# Substitutions in a minibinder for an MPN domain-containing protein

The target was an MPN domain-containing protein from *Fistulifera solaris*.

Target sequence: MTKQSVQAVSVEPSALLCITQHAAAHPYEAIHGVLIGPRAGIVQAAIPVCHGTPTRPLVETALGLIQTNIGQKTIVGWYTAPALLQDTKAGPVALRMVANLETDDVEPVLLVLQNEKLAACRKGEGTAENLLKAFGKDDLGGQWVRPLECTIKDASSAIEQMKTGTSSSPTIHDFVDHLEGSASTPWVTL

Starting binder: MEKLEKIIKMLETMSPLAGKHIKEYLAYKDSMSKKERKVYLKLIKYLSKQIGIKAVEIVEEIERLS

Predicted starting complex, target first:
């Protein structure tokens, strides 16, 4: 059987919300996490892994725990947001992480959160369009730099939640937060 | 040394990741940064707790070998 290259990405609103809340929880640092779905190119959920520089033992442990908790779903990608507002790119760490997720059955996707667009949405000045840039594996170099079309489903509801002034901002904990806070900082809530 | 070897064998059986992290820590600790060593010890402690092992005693023994 031949694995097909991913041609487009769809992102459920709960995954988008998790990614944006993760970035909001750690505004001074790059953030990283894992994308979950039924098959390549379909992103149903996101699981936050770390803020700052991911290390191999941390990521290996997080992936092992995620794998035991996602049932029939699959790890379908990696997400990142750069530390700097004007930075639009995945760094070399994120490129390495997404490449390490590839299996015989799944070509993972890379999502890069666009910090300036997110900031505009939080002020009520933007739309969900282009909040996420998506990338697949390049044929020539085998790096995750090939742009993909990315569709965010029902993005209006996620943007409305970003704009609300209510005090119901949920706290997102990544695995690093979980290691520091133990039982008071639950992590995987699938 | 005998005590640590027993701990490693037990952890490998119950949590292969915990066993892997201990072996890597002991093999490479002299080339690790202080921050990286802390990450390894936190992960070993976390995984040991999940399988019901007294994580504090394990981490203290590993630290004595550092």
């Amino acid at each position: 059987m031949t694995k097909q290259s991913v041609q487009a990405v769809s992102v459920e609103p709960s995954a988008l919300l998790c990614i944006t809340q993760h970035a909001a929880a750690h505004p001074y640092e790059a953030i990283h996490g894992v994308l979950i779905g039924p098959r390549a190119g379909i992103v149903q959920a996101a699981i936050p892994v770390c803020h700052g520089t991911p290390t191999r033992p941390l990521v290996e442990t997080a992936l092992g725990l995620i794998q035991t908790n996602i049932g029939q779903k699959t790890i379908v990608g990696w997400y990142t947001a750069p530390a700097l507002l004007q930075d639009t790119k995945a760094g070399p760490v994120a490129l390495r992480m997404v490449a390490n997720l590839e299996t015989d059955d799944v070509e993972p996707v890379l999502l890069v959160l666009q910090n300036e667009k997110l900031a505009a949405c939080r002020k009520g000045e933007g739309t969900a369009e282009n909040l996420l840039k998506a990338f697949g594996k390049d044929d020539l170099g085998g790096q995750w730099v090939r742009p993909l079309e990315c569709t965010i489903k029902d993005a209006s509801s996620a943007i409305e939640q970003m704009k609300t002034g209510t005090s119901s901002s949920p706290t997102i904990h990544d695995f690093v937060d979980h290691l520091e806070g133990s039982a008071s900082t639950p992590w995987v809530t699938l | 040394m005998e005590k640590l070897e027993k701990i490693i064998k037990m952890l490998e059986t119950m949590s292969p990741l915990a066993g892997k992290h201990i072996k890597e820590y002991l093999a490479y600790k002299d080339s690790m940064s202080k921050k990286e060593r802390k990450v390894y010890l936190k992960l070993i402690k976390y995984l040991s707790k999940q399988i019901g092992i007294k994580a504090v005693e394990i981490v203290e023994e590993i630290e004595r070998l550092s």

None of these binders was made or assayed, and every structure and effect on binding is a computational prediction.

## 1. His21→Asn

His21→Asn, in the binder's first helix, gave a predicted gain and became the running best. Histidine had rested against target Pro57 and hydrogen-bonded to target Thr61. Asparagine kept only the hydrogen bond, while binder Leu17 gained packing against target Gly64 and Leu65. The smaller polar side chain may have let the helix settle closer.

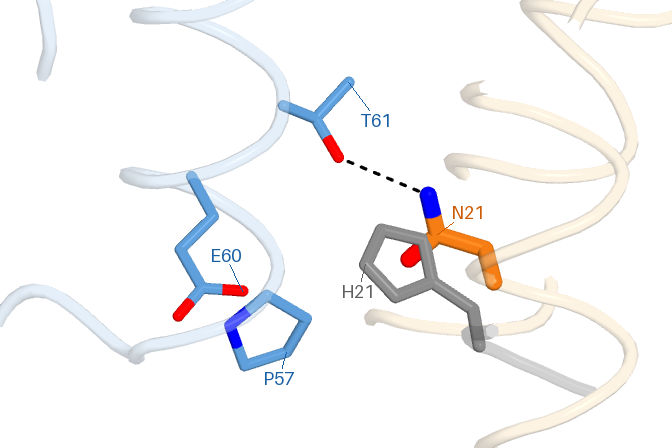
His21→Asn near target Pro57, Glu60 and Thr61, with the old side chain in gray, the new in orange and target residues in blue. These views use one predicted model apiece and draw its polar contacts as dashes; some don't hold up in repeat predictions, and the text doesn't count them.

## 2. Ala18→Ser + Lys35→Tyr

Ala18→Ser + Lys35→Tyr produced a predicted loss and was discarded. Neither original residue had a stable contact with the target. Ser18 made none either, and Tyr35, in the second helix, only grazed target Thr55. The contacts did not explain the loss.

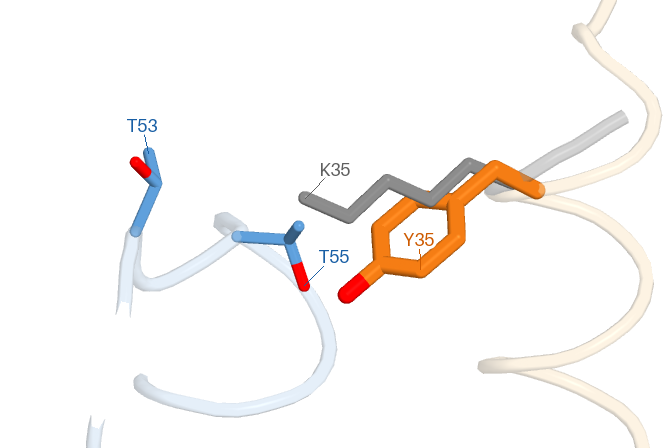
Lys35→Tyr with target Thr53 and Thr55.

## 3. Lys20→Gln + Lys42→Thr + Leu43→Met

With Lys20→Gln + Lys42→Thr + Leu43→Met, the predicted loss was large, and no reliable pose emerged. Binder Lys20 and Lys42 had formed salt bridges with target Glu60 and Glu180, respectively, which neutral side chains cannot do. Binder Leu43 had nestled against target Pro57, Thr61, Phe175 and Leu179. Lost charges and a more flexible methionine could each have contributed.

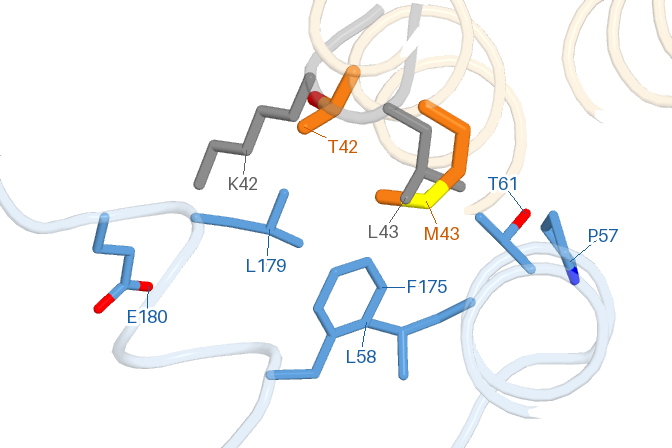
Leu43→Met and Lys42→Thr with target Pro57, Leu58, Thr61, Phe175, Leu179 and Glu180.

## 4. Val39→Ile + Tyr40→Glu + Leu47→Glu

Val39→Ile + Tyr40→Glu + Leu47→Glu brought a large predicted loss, and the binder could not be placed with confidence. In the running best, Val39 lay at the interface edge, Tyr40 hydrogen-bonded to target Arg56 and covered Pro57, and Leu47 packed against target Thr61. Glutamates probably suited these packing positions poorly, since burying a charge is costly.

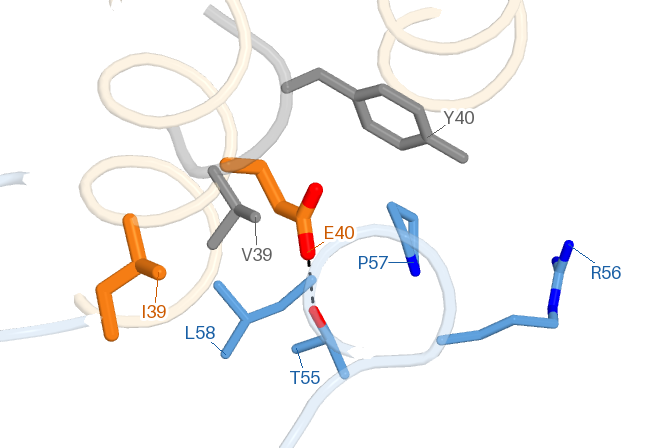
Tyr40→Glu and Val39→Ile with target Thr55, Arg56, Pro57 and Leu58.

## 5. Leu17→Arg + Tyr40→Pro + Tyr46→Leu

A large predicted loss followed Leu17→Arg + Tyr40→Pro + Tyr46→Leu, leaving no dependable pose. Binder Tyr46 had lain against target Phe175, His178 and Leu179 and hydrogen-bonded to His178, a bond unavailable to leucine. Arg17 introduced charge where leucine had met target Gly64 and Leu65, and Pro40 risked distorting the second helix. These effects could not be separated.

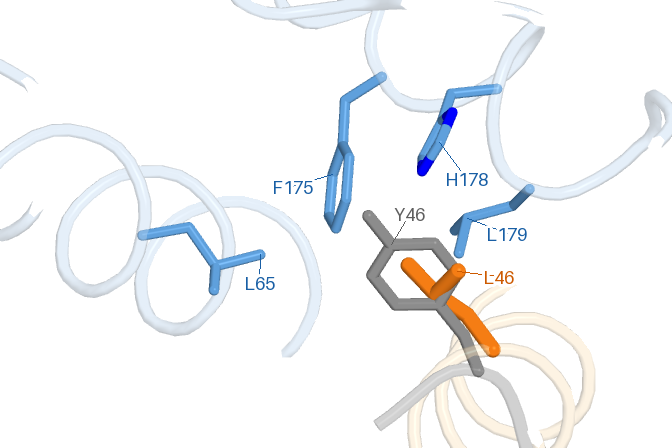
Tyr46→Leu with target Leu65, Phe175, His178 and Leu179.

## 6. Val39→Trp

Val39→Trp alone resulted in a predicted loss and was not retained. Valine had only brushed target Thr55, Pro57 and Leu58, whereas tryptophan packed against target Thr55, Leu58, Val176, Leu179 and Glu180. Binder Lys35 also reached target Thr55, and binder Lys38 paired with target Glu180. However, binder Leu43 lost target Leu179, suggesting that the bulky ring enlarged the rim of the interface at the expense of its center.

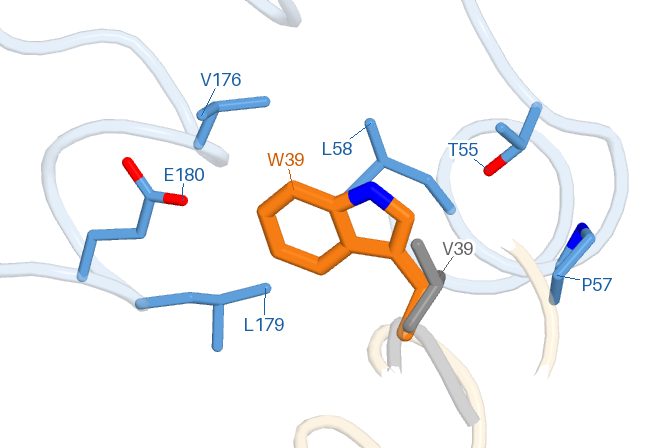
Val39→Trp with target Thr55, Pro57, Leu58, Val176, Leu179 and Glu180.

## 7. Val39→Glu + Lys42→Arg + Tyr46→Gln

The variant Val39→Glu + Lys42→Arg + Tyr46→Gln showed a large predicted loss and lacked a credible pose. Arg42 preserved the charge that had paired with target Glu180. Likelier causes were the missing ring at binder position 46, which had covered target Phe175, His178 and Leu179, or the new acid near target Leu58, although neither was isolated.

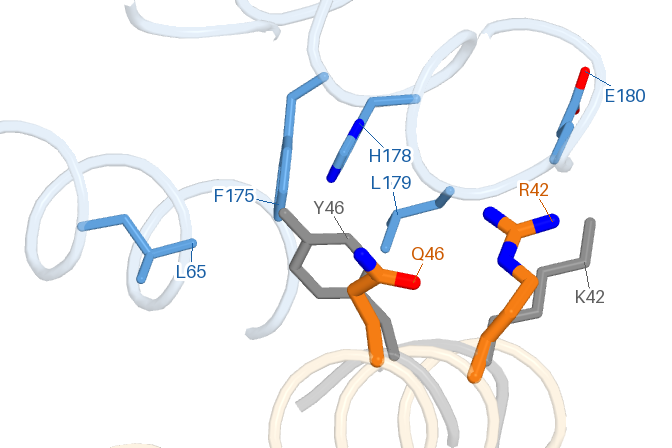
Tyr46→Gln and Lys42→Arg with target Leu65, Phe175, His178, Leu179 and Glu180.

## 8. Lys35→Tyr + Val59→Ile

Lys35→Tyr + Val59→Ile left predicted binding essentially unchanged, and the running best stood. Tyr35 packed against target Thr55, where lysine had made no lasting contact, and binder position 59 stayed off the interface. Tolerance of Tyr35 here hinted that Ala18→Ser had caused the loss in variant 2.

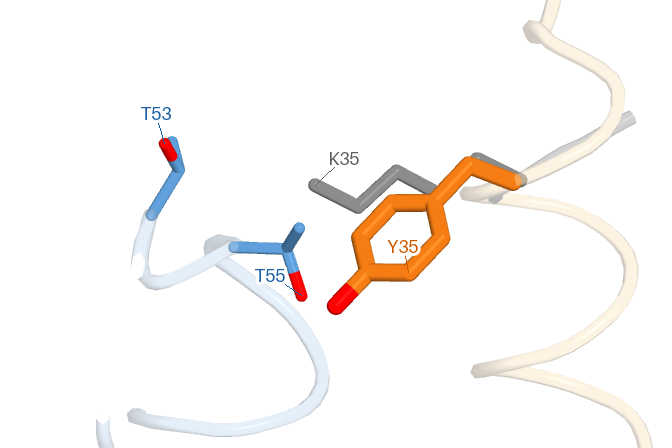
Lys35→Tyr beside target Thr53 and Thr55.

## 9. Gly19→Ser + Tyr28→Asn

Gly19→Ser + Tyr28→Asn yielded a large predicted gain, and both substitutions entered the running best. Neither first-helix position engaged the target before or after. Elsewhere, binder Met10 gained packing against target Thr68, while binder Thr13 met target Leu65 and hydrogen-bonded to Thr68. The benefit therefore appeared indirect. Replacing a flexible glycine may have steadied the helix, but Asn28 could also have been responsible.

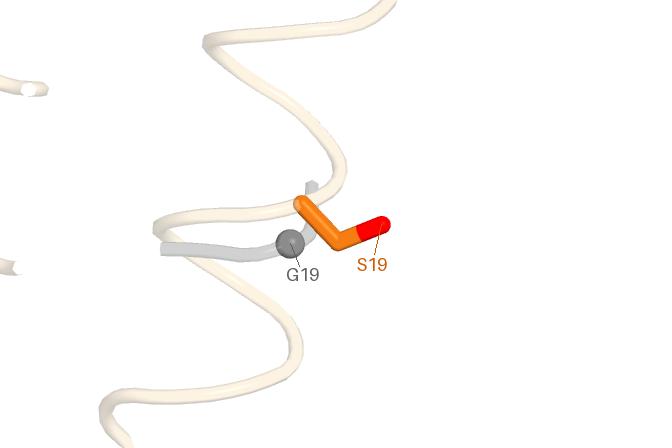
Gly19→Ser, with no target residue close enough to be drawn.

## 10. Leu17→Gln + Tyr40→Trp + Leu43→Ala

For Leu17→Gln + Tyr40→Trp + Leu43→Ala, the result was a large predicted loss without a trustworthy pose. Alanine was probably too small to fill the space Leu43 had occupied among target Pro57, Leu58, Thr61, Phe175 and Leu179. Gln17 also replaced a nonpolar neighbor of target Thr61, and Trp40 lacked the hydroxyl of the tyrosine that had bonded to target Arg56.

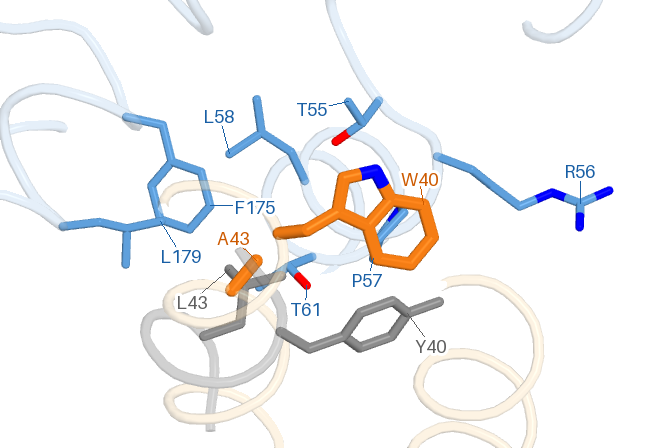
Leu43→Ala and Tyr40→Trp with target Thr55, Arg56, Pro57, Leu58, Thr61, Phe175 and Leu179.

## 11. Tyr40→Arg + Leu47→Ala

Tyr40→Arg + Leu47→Ala was rejected with a large predicted loss. Arg40 still touched target Pro57, but exchanged the hydrogen bond to target Arg56 for a nearby like charge. Ala47 no longer reached target Thr61. Although binder Met10 picked up target Leu65, binder Thr13 lost target Leu65 and Thr68, and binder Asn21 lost its bond to target Thr61. Repulsion and reduced packing may together have shifted the binder.

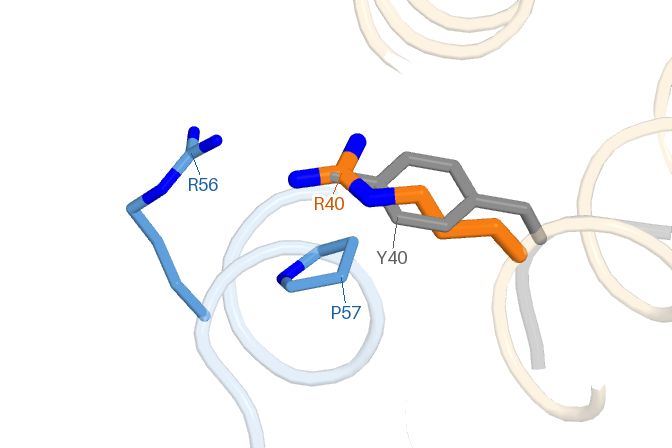
Tyr40→Arg with target Arg56 and Pro57.

## 12. Ile7→Met + Leu11→Phe + Pro16→Phe

A predicted gain accompanied Ile7→Met + Leu11→Phe + Pro16→Phe, which became the running best. None of these first-helix positions held a steady target contact in either form. Binder Met10 nevertheless gained target Asn69 and Leu190, and binder Lys54 hydrogen-bonded to the Leu190 backbone, while binder Thr13 and Met14 eased away from target Leu65. Altered internal packing or removal of the proline may have repositioned the helices.

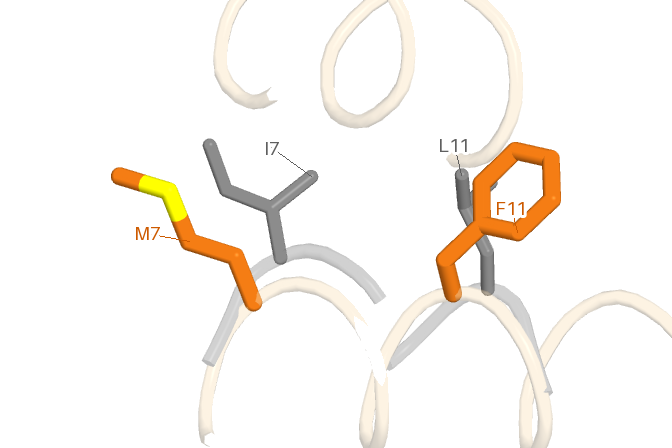
Ile7→Met and Leu11→Phe, with no target residue near enough to be drawn.

## 13. Met14→Asp + Lys54→Arg

Met14→Asp + Lys54→Arg led to a predicted loss and was dropped. Met14 had lightly touched target Leu65 and Leu190, whereas aspartate grazed only Leu65. Arg54 did not reproduce the lysine's backbone hydrogen bond, and binder Met10 also lost target Leu190. The weaker hold on this terminal residue plausibly explained the outcome.

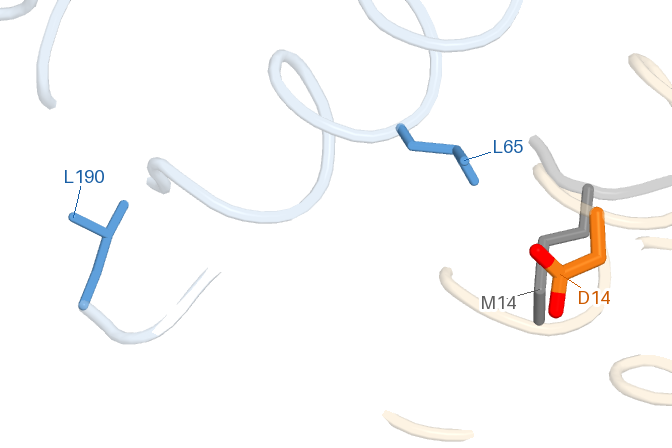
Met14→Asp with target Leu65 and Leu190.

## 14. Met10→Tyr + Leu47→Tyr

Under Met10→Tyr + Leu47→Tyr, the binder suffered a large predicted loss, and neither substitution was kept. Tyr47 retained packing against target Thr61 and added a hydrogen bond to it, but Tyr10 met target Leu65 instead of Thr68, Asn69 and Leu190. Binder Thr13 lost its bond to target Thr68, and binder Leu17 moved from target Gly64 and Leu65 to Glu60. One or both rings seemed to have displaced the first helix.

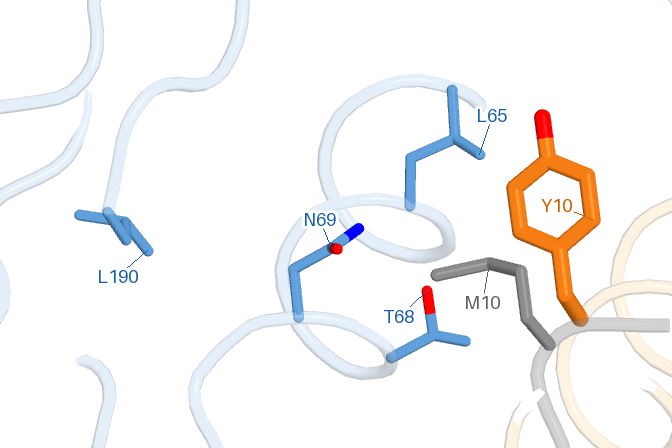
Met10→Tyr with target Leu65, Thr68, Asn69 and Leu190.

## 15. Met7→Leu + Met14→Glu + Val39→Glu

Met7→Leu + Met14→Glu + Val39→Glu was set aside after a predicted loss. Leu7 remained off the interface, and Glu39 gained a hydrogen bond to target Thr55 and packing against Thr55 and Leu58. Glu14 only skimmed target Leu65, and binder Met10 and Lys54 both lost target Leu190. The resemblance to variant 13 suggested that an acid at binder position 14 suited this nonpolar patch poorly.

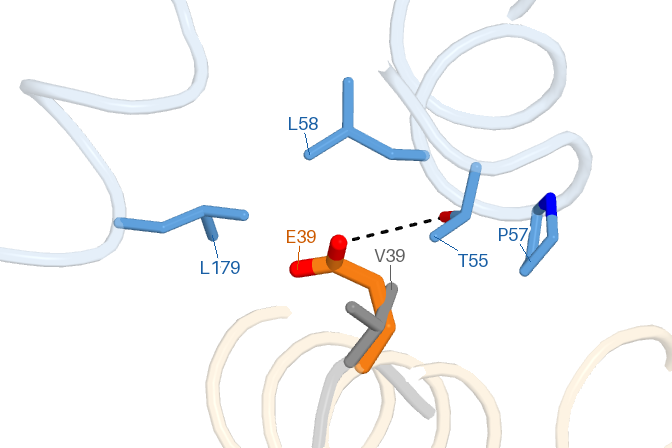
Val39→Glu with target Thr55, Pro57, Leu58 and Leu179.

## 16. Met10→Ile + Asn21→Tyr + Lys49→Arg

Met10→Ile + Asn21→Tyr + Lys49→Arg incurred a large predicted loss and was not adopted. Tyr21 kept the bond to target Thr61, added bonds to Glu60 and the Pro57 backbone, and packed against Pro57. Yet Ile10 scarcely reached target Thr68 and Leu190, and Arg49 lost a faint contact with target Ser182. As in variant 14, binder Thr13 lost its bond to target Thr68 and binder Leu17 left target Gly64 and Leu65, suggesting another shift of the first helix.

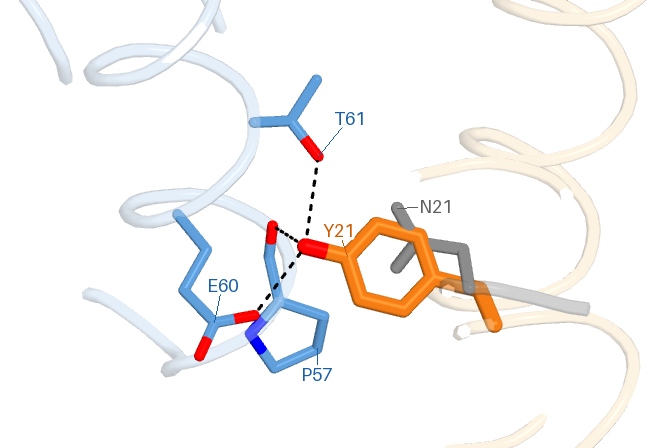
Asn21→Tyr with target Pro57, Glu60 and Thr61.

## 17. Glu24→Asp

Glu24→Asp made no appreciable predicted difference and was not carried forward. Binder Glu24 had formed a salt bridge with target Arg56 while lying near the like charge of target Glu60. The shorter aspartate did neither, so the lost attraction and relieved repulsion may have cancelled.

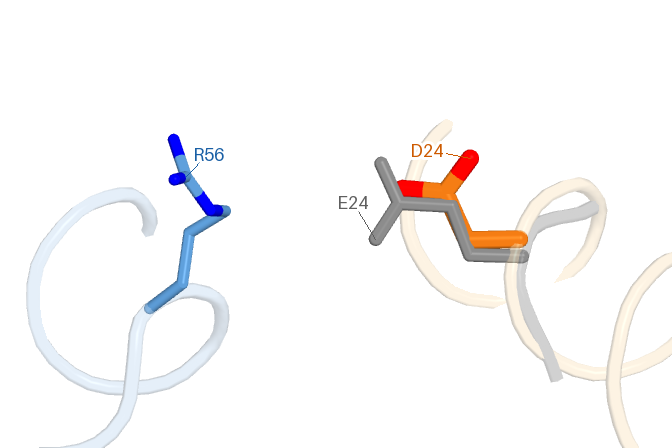
Glu24→Asp with target Arg56.

## The resulting design and the target's preferences

The best design was variant 12, a large predicted gain over the start, with a confidently modelled interface. It carried Ile7→Met + Leu11→Phe + Pro16→Phe + Gly19→Ser + His21→Asn + Tyr28→Asn.

Final binder: MEKLEKMIKMFETMSFLASKNIKEYLANKDSMSKKERKVYLKLIKYLSKQIGIKAVEIVEEIERLS

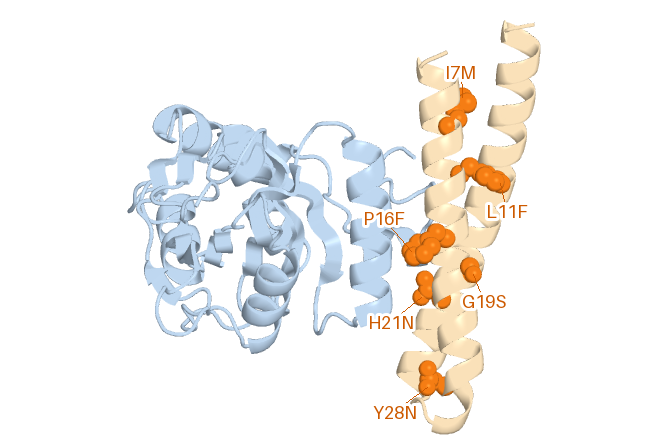
The final complex, with the target in pale blue, the binder in pale orange and side chains differing from the start as orange spheres.

The predictions favored a nonpolar center on the binder's second helix: Leu43 against target Pro57, Leu58, Thr61, Phe175 and Leu179, with Leu47 against Thr61. Binder Tyr40 and Tyr46 flanked it, combining ring packing with hydrogen bonds to target Arg56 and His178, respectively. Binder Lys20 and Lys42 complemented target Glu60 and Glu180. These positions were changed only in combination, so their individual importance remained inferred.

On the first helix, the predictions favored a small polar Asn21 at target Thr61, a nonpolar Leu17 over target Gly64 and Leu65, and Thr13 bonded to target Thr68. A flexible binder Met10, together with Lys54, held target Leu190. Substitutions away from the interface also brought predicted gains, perhaps by shaping the helices.

The predictions disfavored tryptophan at binder position 39 and, less directly, acids at 14, charges at 40, loss of the ring at 46 and truncation at 43 or 47. Extra contacts did not compensate when the established packing was disturbed.